Mutating a minibinder against an ABM domain-containing protein

The starting design is a helical minibinder of 64 residues, set against an ABM domain-containing protein from Actinomycetota. All structures and binding outcomes here are computed predictions, not measurements.

Target sequence: MGETVVVRYETRADAAAENQRLVERVFRELNETAPEGLRYGAFRLADGVGFVHVALVEGDDNPLRRSAAFAEFQHGAAGRMAVPPVSAGATLVGSYRLFRS

Starting design: MSERLRRLMREEADPNAAFMLEWYRMISPPGESPEAVAREMLPERRREFLEAVRQMRELERRLQ

Here is the predicted structure of the unmutated complex.
């Protein structure tokens, strides 16, 4: 059984759109390469600056380690933050059609 | 990484290093060494990540 990780942060208002574009590139890359062992979703909250990422890593490999898009998202990311990321491990307690769009 | 160490990384090391460690550490399988994680990274990112790990270990030693 893999581990679920939840990450929450807030960007500066003037950096939220760039942050979203960088995150969207990560998902475009993942959908094209379709790697195994990762289930991942990201949300921009209604306040326009909050972001929540949820990932489940199954097994020993995490394809984000080799992702150029994820590396781009991380580059300069601290400068985009108004509230730094806080991460937590979590247990998946339920899911209904999540991440199937 | 402990909460105290996270704070020191943000305050005394490179803030991008602290961000990088939080994300890679938290999305990697438990128990995997930073060196094993780095082996799978793009070369440019590998160097940055390992330097961040080195800074973290230095600060960790100061905290006892």
């Amino acid at each position: 059984m893999g581990e679920t990780v939840v990450v929450r942060y807030e960007t500066r208002a003037d950096a939220a759109a760039e942050n979203q574009r960088l995150v969207e590139r990560v998902f475009r890359e993942l959908n094209e390469t379709a790697p195994e062992g990762l289930r991942y979703g990201a949300f921009r909250l209604a306040d326009g600056v909050g972001f929540v990422h949820v990932a489940l890593v199954e097994g020993d490999d995490n394809p984000l380690r080799r992702s150029a898009a994820f590396a781009e998202f991380q580059h300069g990311a601290a400068g985009r933050m108004a509230v730094p990321p806080v991460s937590a491990g979590a247990t998946l307690v339920g899911s209904y059609r999540l991440f199937r769009s | 990484m402990s909460e105290r160490l996270r704070r020191l990384m943000r305050e005394e090391a490179d803030p991008n290093a602290a961000f990088m460690l939080e994300w890679y550490r938290m999305i990697s399988p438990p128990g995997e060494s930073p060196e094993a994680v780095a082996r799978e990274m793009l070369p440019e990112r590998r160097r940055e990540f390992l330097e961040a790990v080195r800074q973290m270990r230095e600060l960790e030693r100061r905290l006892q």

The binder's second helix supplies most of the interface, laying F19, W23, Y24, M26 and I27 against the target while N16 and E22 form hydrogen bonds. The following loop and third helix reach target R65 and R66. Each mutant is made from the baseline, the best design so far, which is initially the starting design. Mutations always refer to the binder.

Q: Is any binding penalty predicted from V37D?

A: None, and no bonus either. In the third helix, aspartate keeps valine's contact with target R65 and adds a salt bridge to it. However, binder N16 loses hydrogen bonds to the backbone of target A77 and A78, which may offset the gain. The baseline stays.

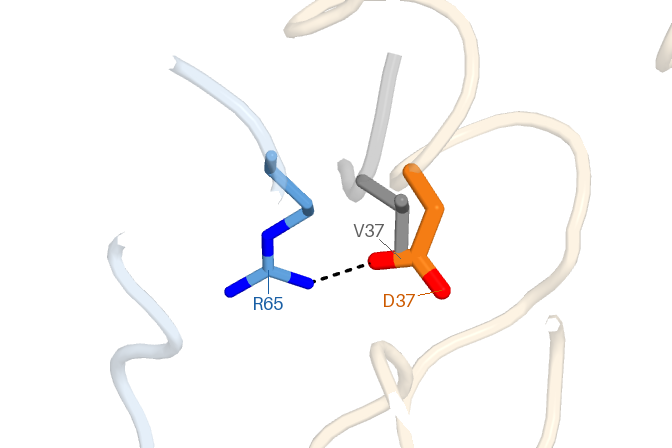
V37D beside target R65, with the old side chain gray, the new one orange and the target blue. Here and below, any dashes link polar atoms that lie close in one sampled model; only those that persist from model to model count as bonds in the text.

Q: Does W23F render the binder less effective at binding the target?

A: No, it is predicted to be about equally effective, and W23 stays. Both side chains reach from the second helix to target V7, Y9, H53, F70 and F73, suggesting that a smaller nonpolar ring can serve this largely aromatic pocket.

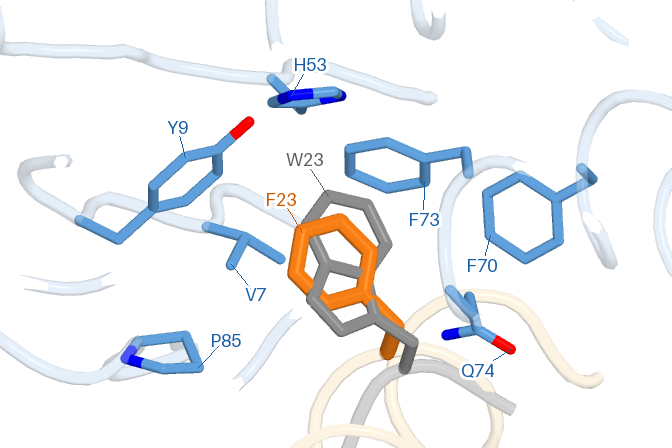
W23F among target V7, Y9, H53, F70 and F73.

Q: Do Y24S, P29H and E32W together make the binder bind better?

A: No, predicted binding stays about the same, and none is kept. In the baseline, binder Y24 hydrogen-bonds to target Q74, while loop residues P29 and E32 meet target D60 and R65. The mutant cannot be placed reliably, so contacts do not explain the result.

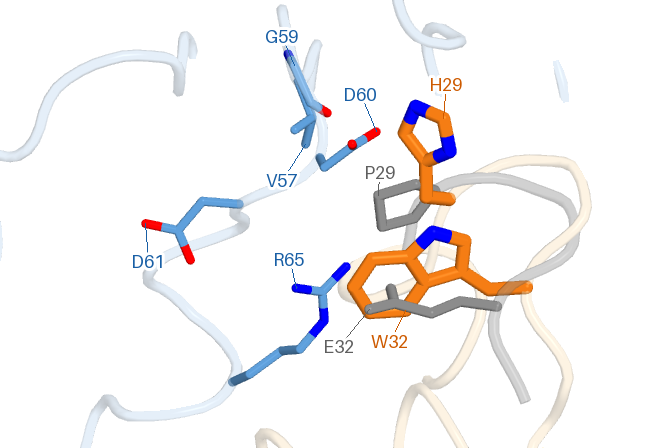
P29H and E32W near target D60, D61 and R65.

Q: What is the verdict on W23H?

A: Detrimental, by prediction, so W23 remains. The mutant's pose is uncertain. Since phenylalanine is tolerated here, histidine may be too small or too polar to replace tryptophan against target V7, F70 and F73.

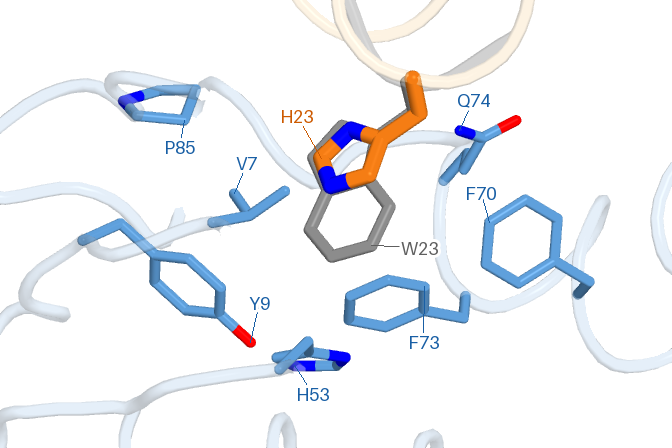
W23H among target V7, Y9, H53, F70 and F73.

Q: Is there any binding penalty from N16Q, E22I and R45W together?

A: None is predicted, nor any bonus, so the baseline stands. Binder Q16 hydrogen-bonds to the backbone of target Q74, A77 and A78, and W45 in the fourth helix spreads beyond target A71 onto L64, R65, F70 and Q74. Binder I22, however, cannot make glutamate's side-chain hydrogen bonds to target S87. Gains and losses may cancel.

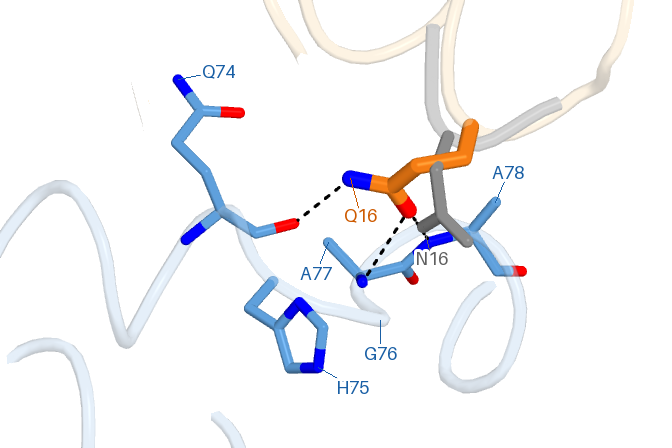
N16Q beside target Q74, G76, A77 and A78.

Q: Does M20N leave the binder less effective?

A: No, it is about as effective in the model, and is not adopted. M20, in the second helix, only grazes target Q74, so there may be little to lose, although asparagine's placement is uncertain.

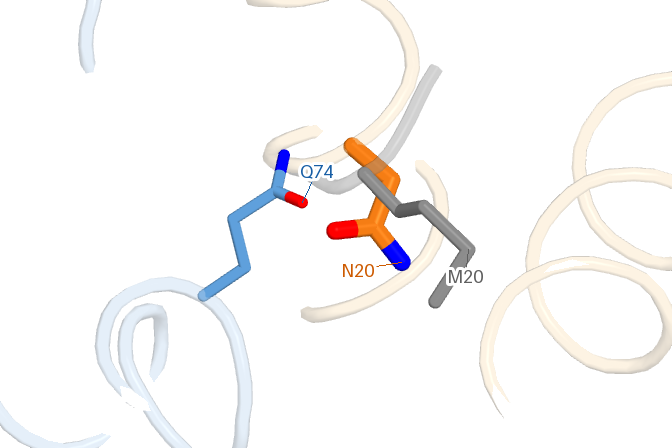
M20N beside target Q74.

Q: Does R45E make the binder bind better?

A: No, computed binding hardly changes, and R45 stays. The arginine rests against target A71, and the mutant has no dependable pose. Tolerance of a charge reversal suggests that this baseline relies little on the positive charge.

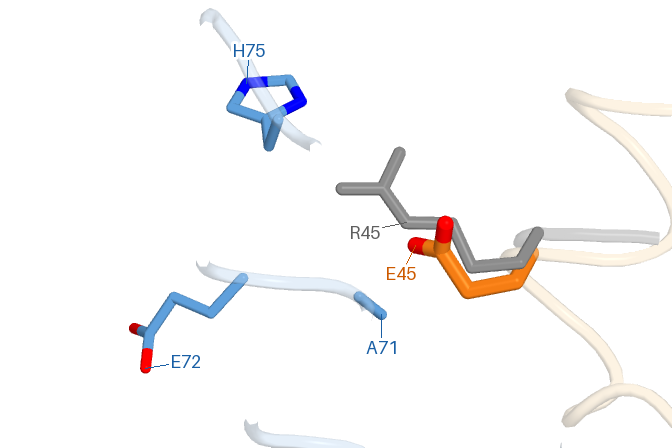
R45E near target A71, E72 and H75.

Q: What is the verdict on S2N, N16Q and E32M together?

A: Beneficial, by prediction, and all three enter the baseline. Binder position 2 has no lasting target contact before or after. The longer amide at position 16 hydrogen-bonds to the backbone of target Q74 instead of G76, keeps the bonds to A77 and A78, and rests against G76. Binder M32 gives up glutamate's salt bridge with target R65, while binder R25 gains one with target E3. This mutant alone cannot show which mutation helps.

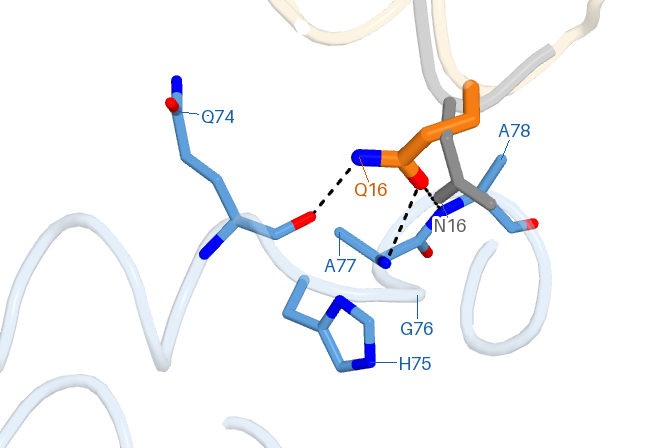
N16Q alongside target Q74 through A78.

Q: Does Q16H carry any binding penalty?

A: Yes, a penalty is predicted, so Q16 stays. Histidine only brushes target Q74 and A78, losing glutamine's hydrogen bonds to the target backbone. Its rigid ring probably cannot match the geometry of a flexible amide. Binder E40 also loses its salt bridge with target R66.

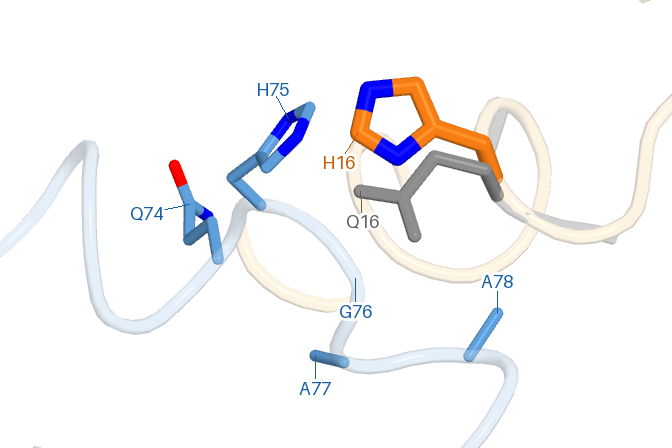
Q16H beside target Q74, G76, A77 and A78.

Q: Do Q16N, W23F and P30E together render the binder less effective?

A: Yes, it is predicted to be less effective, and all are dropped. They alter the residues that hydrogen-bond around target A77, fill the aromatic pocket and meet target E3. Glutamate near E3 could be repelled, but with an uncertain pose and simultaneous mutations, blame cannot be assigned.

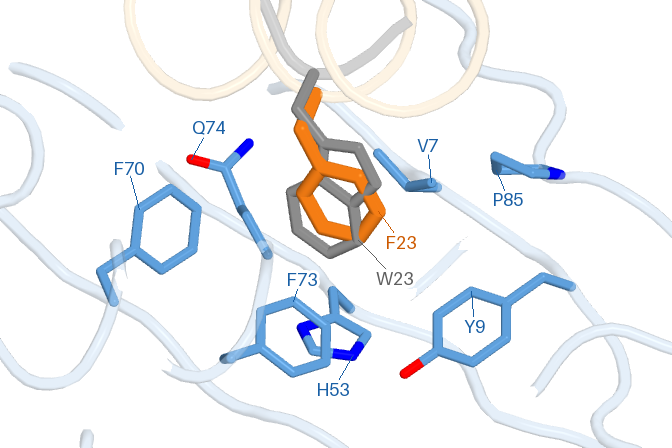
W23F surrounded by target V7, Y9, H53, F70 and F73.

Q: Does Q16N alone make the binder bind better?

A: No, it is predicted to bind worse, and Q16 is retained. Asparagine, one carbon shorter, now only skims target G76, A77 and A78, and the salt bridge from binder R25 to target E3 disappears. This reversal shows that glutamine contributes in this baseline, perhaps through reach. Context matters, since asparagine does form hydrogen bonds in the starting design.

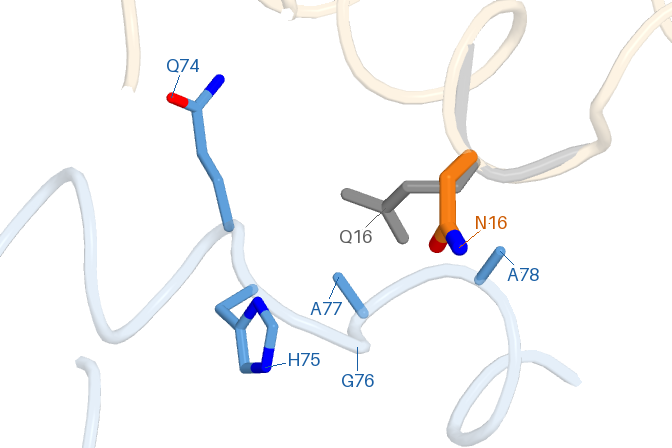
Q16N beside target Q74, G76, A77 and A78.

Q: What is the verdict on V37A?

A: Beneficial in the model, and A37 joins the baseline. Alanine has less contact with target R65 than valine does, but binder M32 now settles against R65, and binder R45 hydrogen-bonds to the backbone of target L64 and R65. A small side chain may let these residues close in, which would also fit the lack of gain from the larger aspartate.

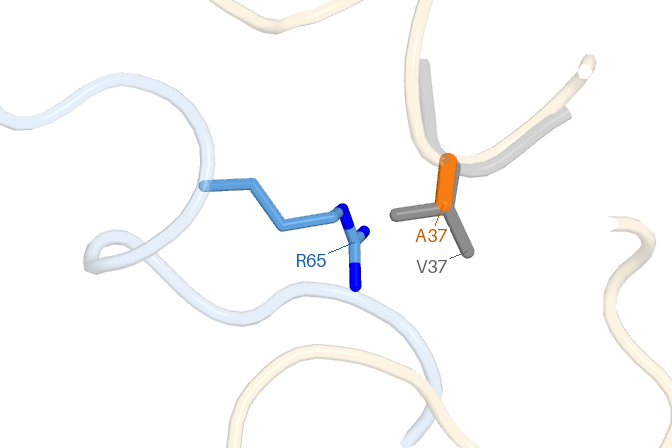
V37A beside target R65.

Q: Is there any binding penalty from F19N, I27Q and P30Y together?

A: Yes, a large predicted penalty, and the baseline holds. Binder F19 normally lies against target F73, Q74, A77, M81 and P85, and binder I27 against target R65 and F70, while binder P30 scarcely reaches target E3. Polar amides at positions 19 and 27 plausibly spoil hydrophobic packing, but the pose is unreliable and no mutation is isolated.

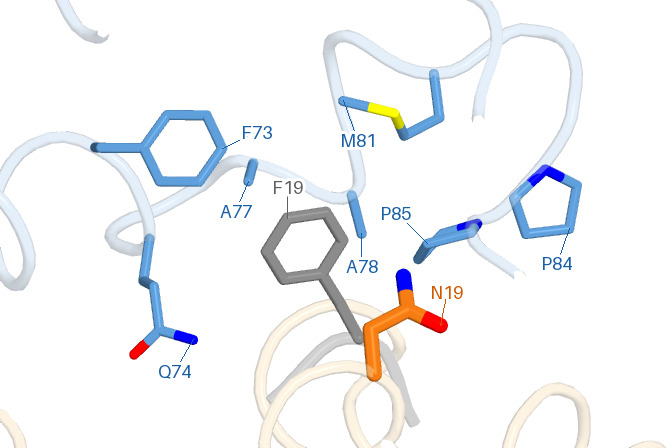
F19N, with the mutant laid onto the earlier design's pose, near target F73, A77, M81 and P85.

Q: Does S28A render the binder less effective?

A: No, it is predicted to be more effective, and A28 enters the baseline. In the loop after the second helix, serine lightly touches target R65, and alanine lightly touches both N62 and R65. Binder R45 gains packing against target R65, while binder I27 loses it against target F70. These small shifts do not clearly explain the gain.

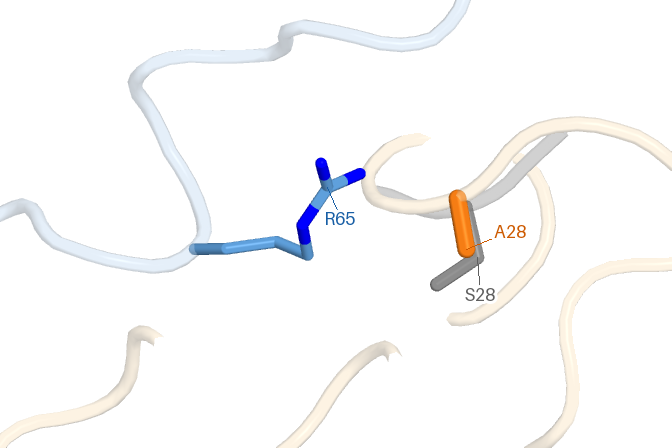
S28A beside target R65.

Q: Does E22R make the binder bind better?

A: No, it is predicted to bind far worse, so E22 stays. Glutamate lies along target P85, V86 and S87, hydrogen-bonding to both the backbone and side chain of S87. Arginine's longer side chain donates hydrogen bonds rather than accepting them, so it probably disrupts this arrangement, though its placement is uncertain.

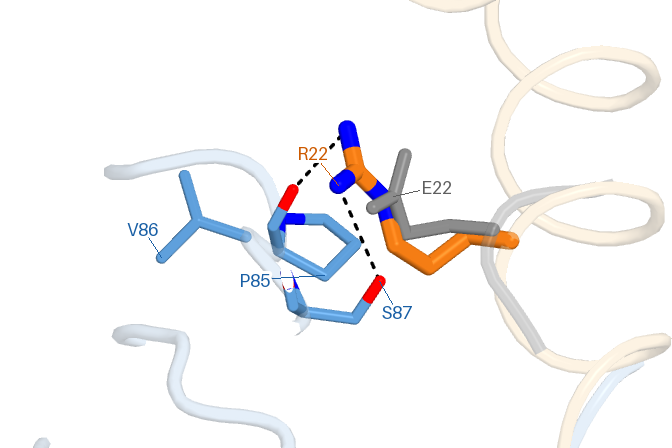
E22R beside target P85, V86 and S87.

Q: What is the verdict on F19I?

A: Strongly detrimental, by prediction, and F19 is kept. Isoleucine contacts target A77, A78 and P85 but loses F73, Q74 and M81. Being hydrophobic is apparently not enough, as this patch seems to need the reach and flat face of a ring.

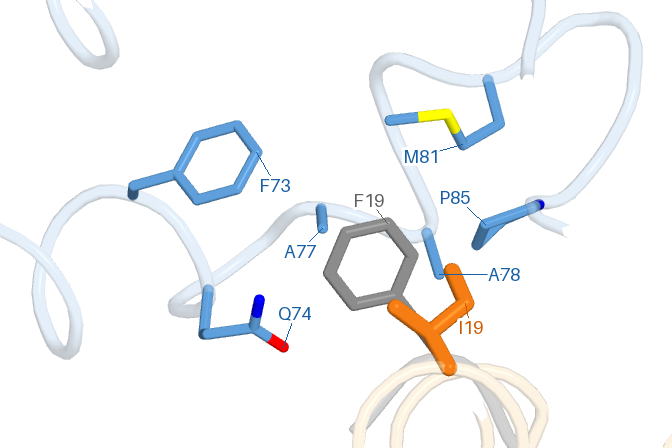
F19I among target F73, Q74, A77, M81 and P85.

The best design overall carries S2N, N16Q, S28A, E32M and V37A. It is predicted to bind far better than the starting design, with a confidently modelled interface.

Final design: MNERLRRLMREEADPQAAFMLEWYRMIAPPGMSPEAAAREMLPERRREFLEAVRQMRELERRLQ

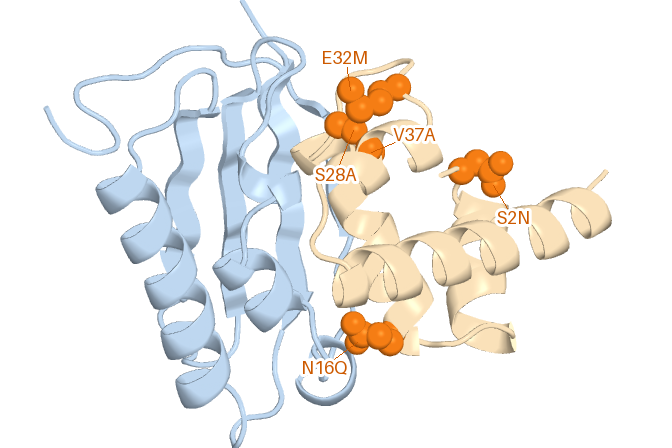
The final complex, with the target pale blue, the binder pale orange and side chains that differ from the start as orange spheres.

Against this target, the predictions favor a binder anchored by aromatic side chains on its second helix: phenylalanine at position 19 against target F73 and M81, and tryptophan at 23 in the pocket around target Y9 and F70, where phenylalanine also serves in the starting design. They favor polar residues alongside, with glutamine at 16 bonding to the target backbone around A77 and glutamate at 22 bonding to target S87. Near target R65, they favor small alanines at binder positions 28 and 37, with binder I27, M32, E40 and R45 making the closer contacts.

They disfavor isoleucine at 19, histidine at 16 or 23, a return to asparagine at 16, and arginine at 22. An added salt bridge from position 37 to target R65 brings no predicted advantage.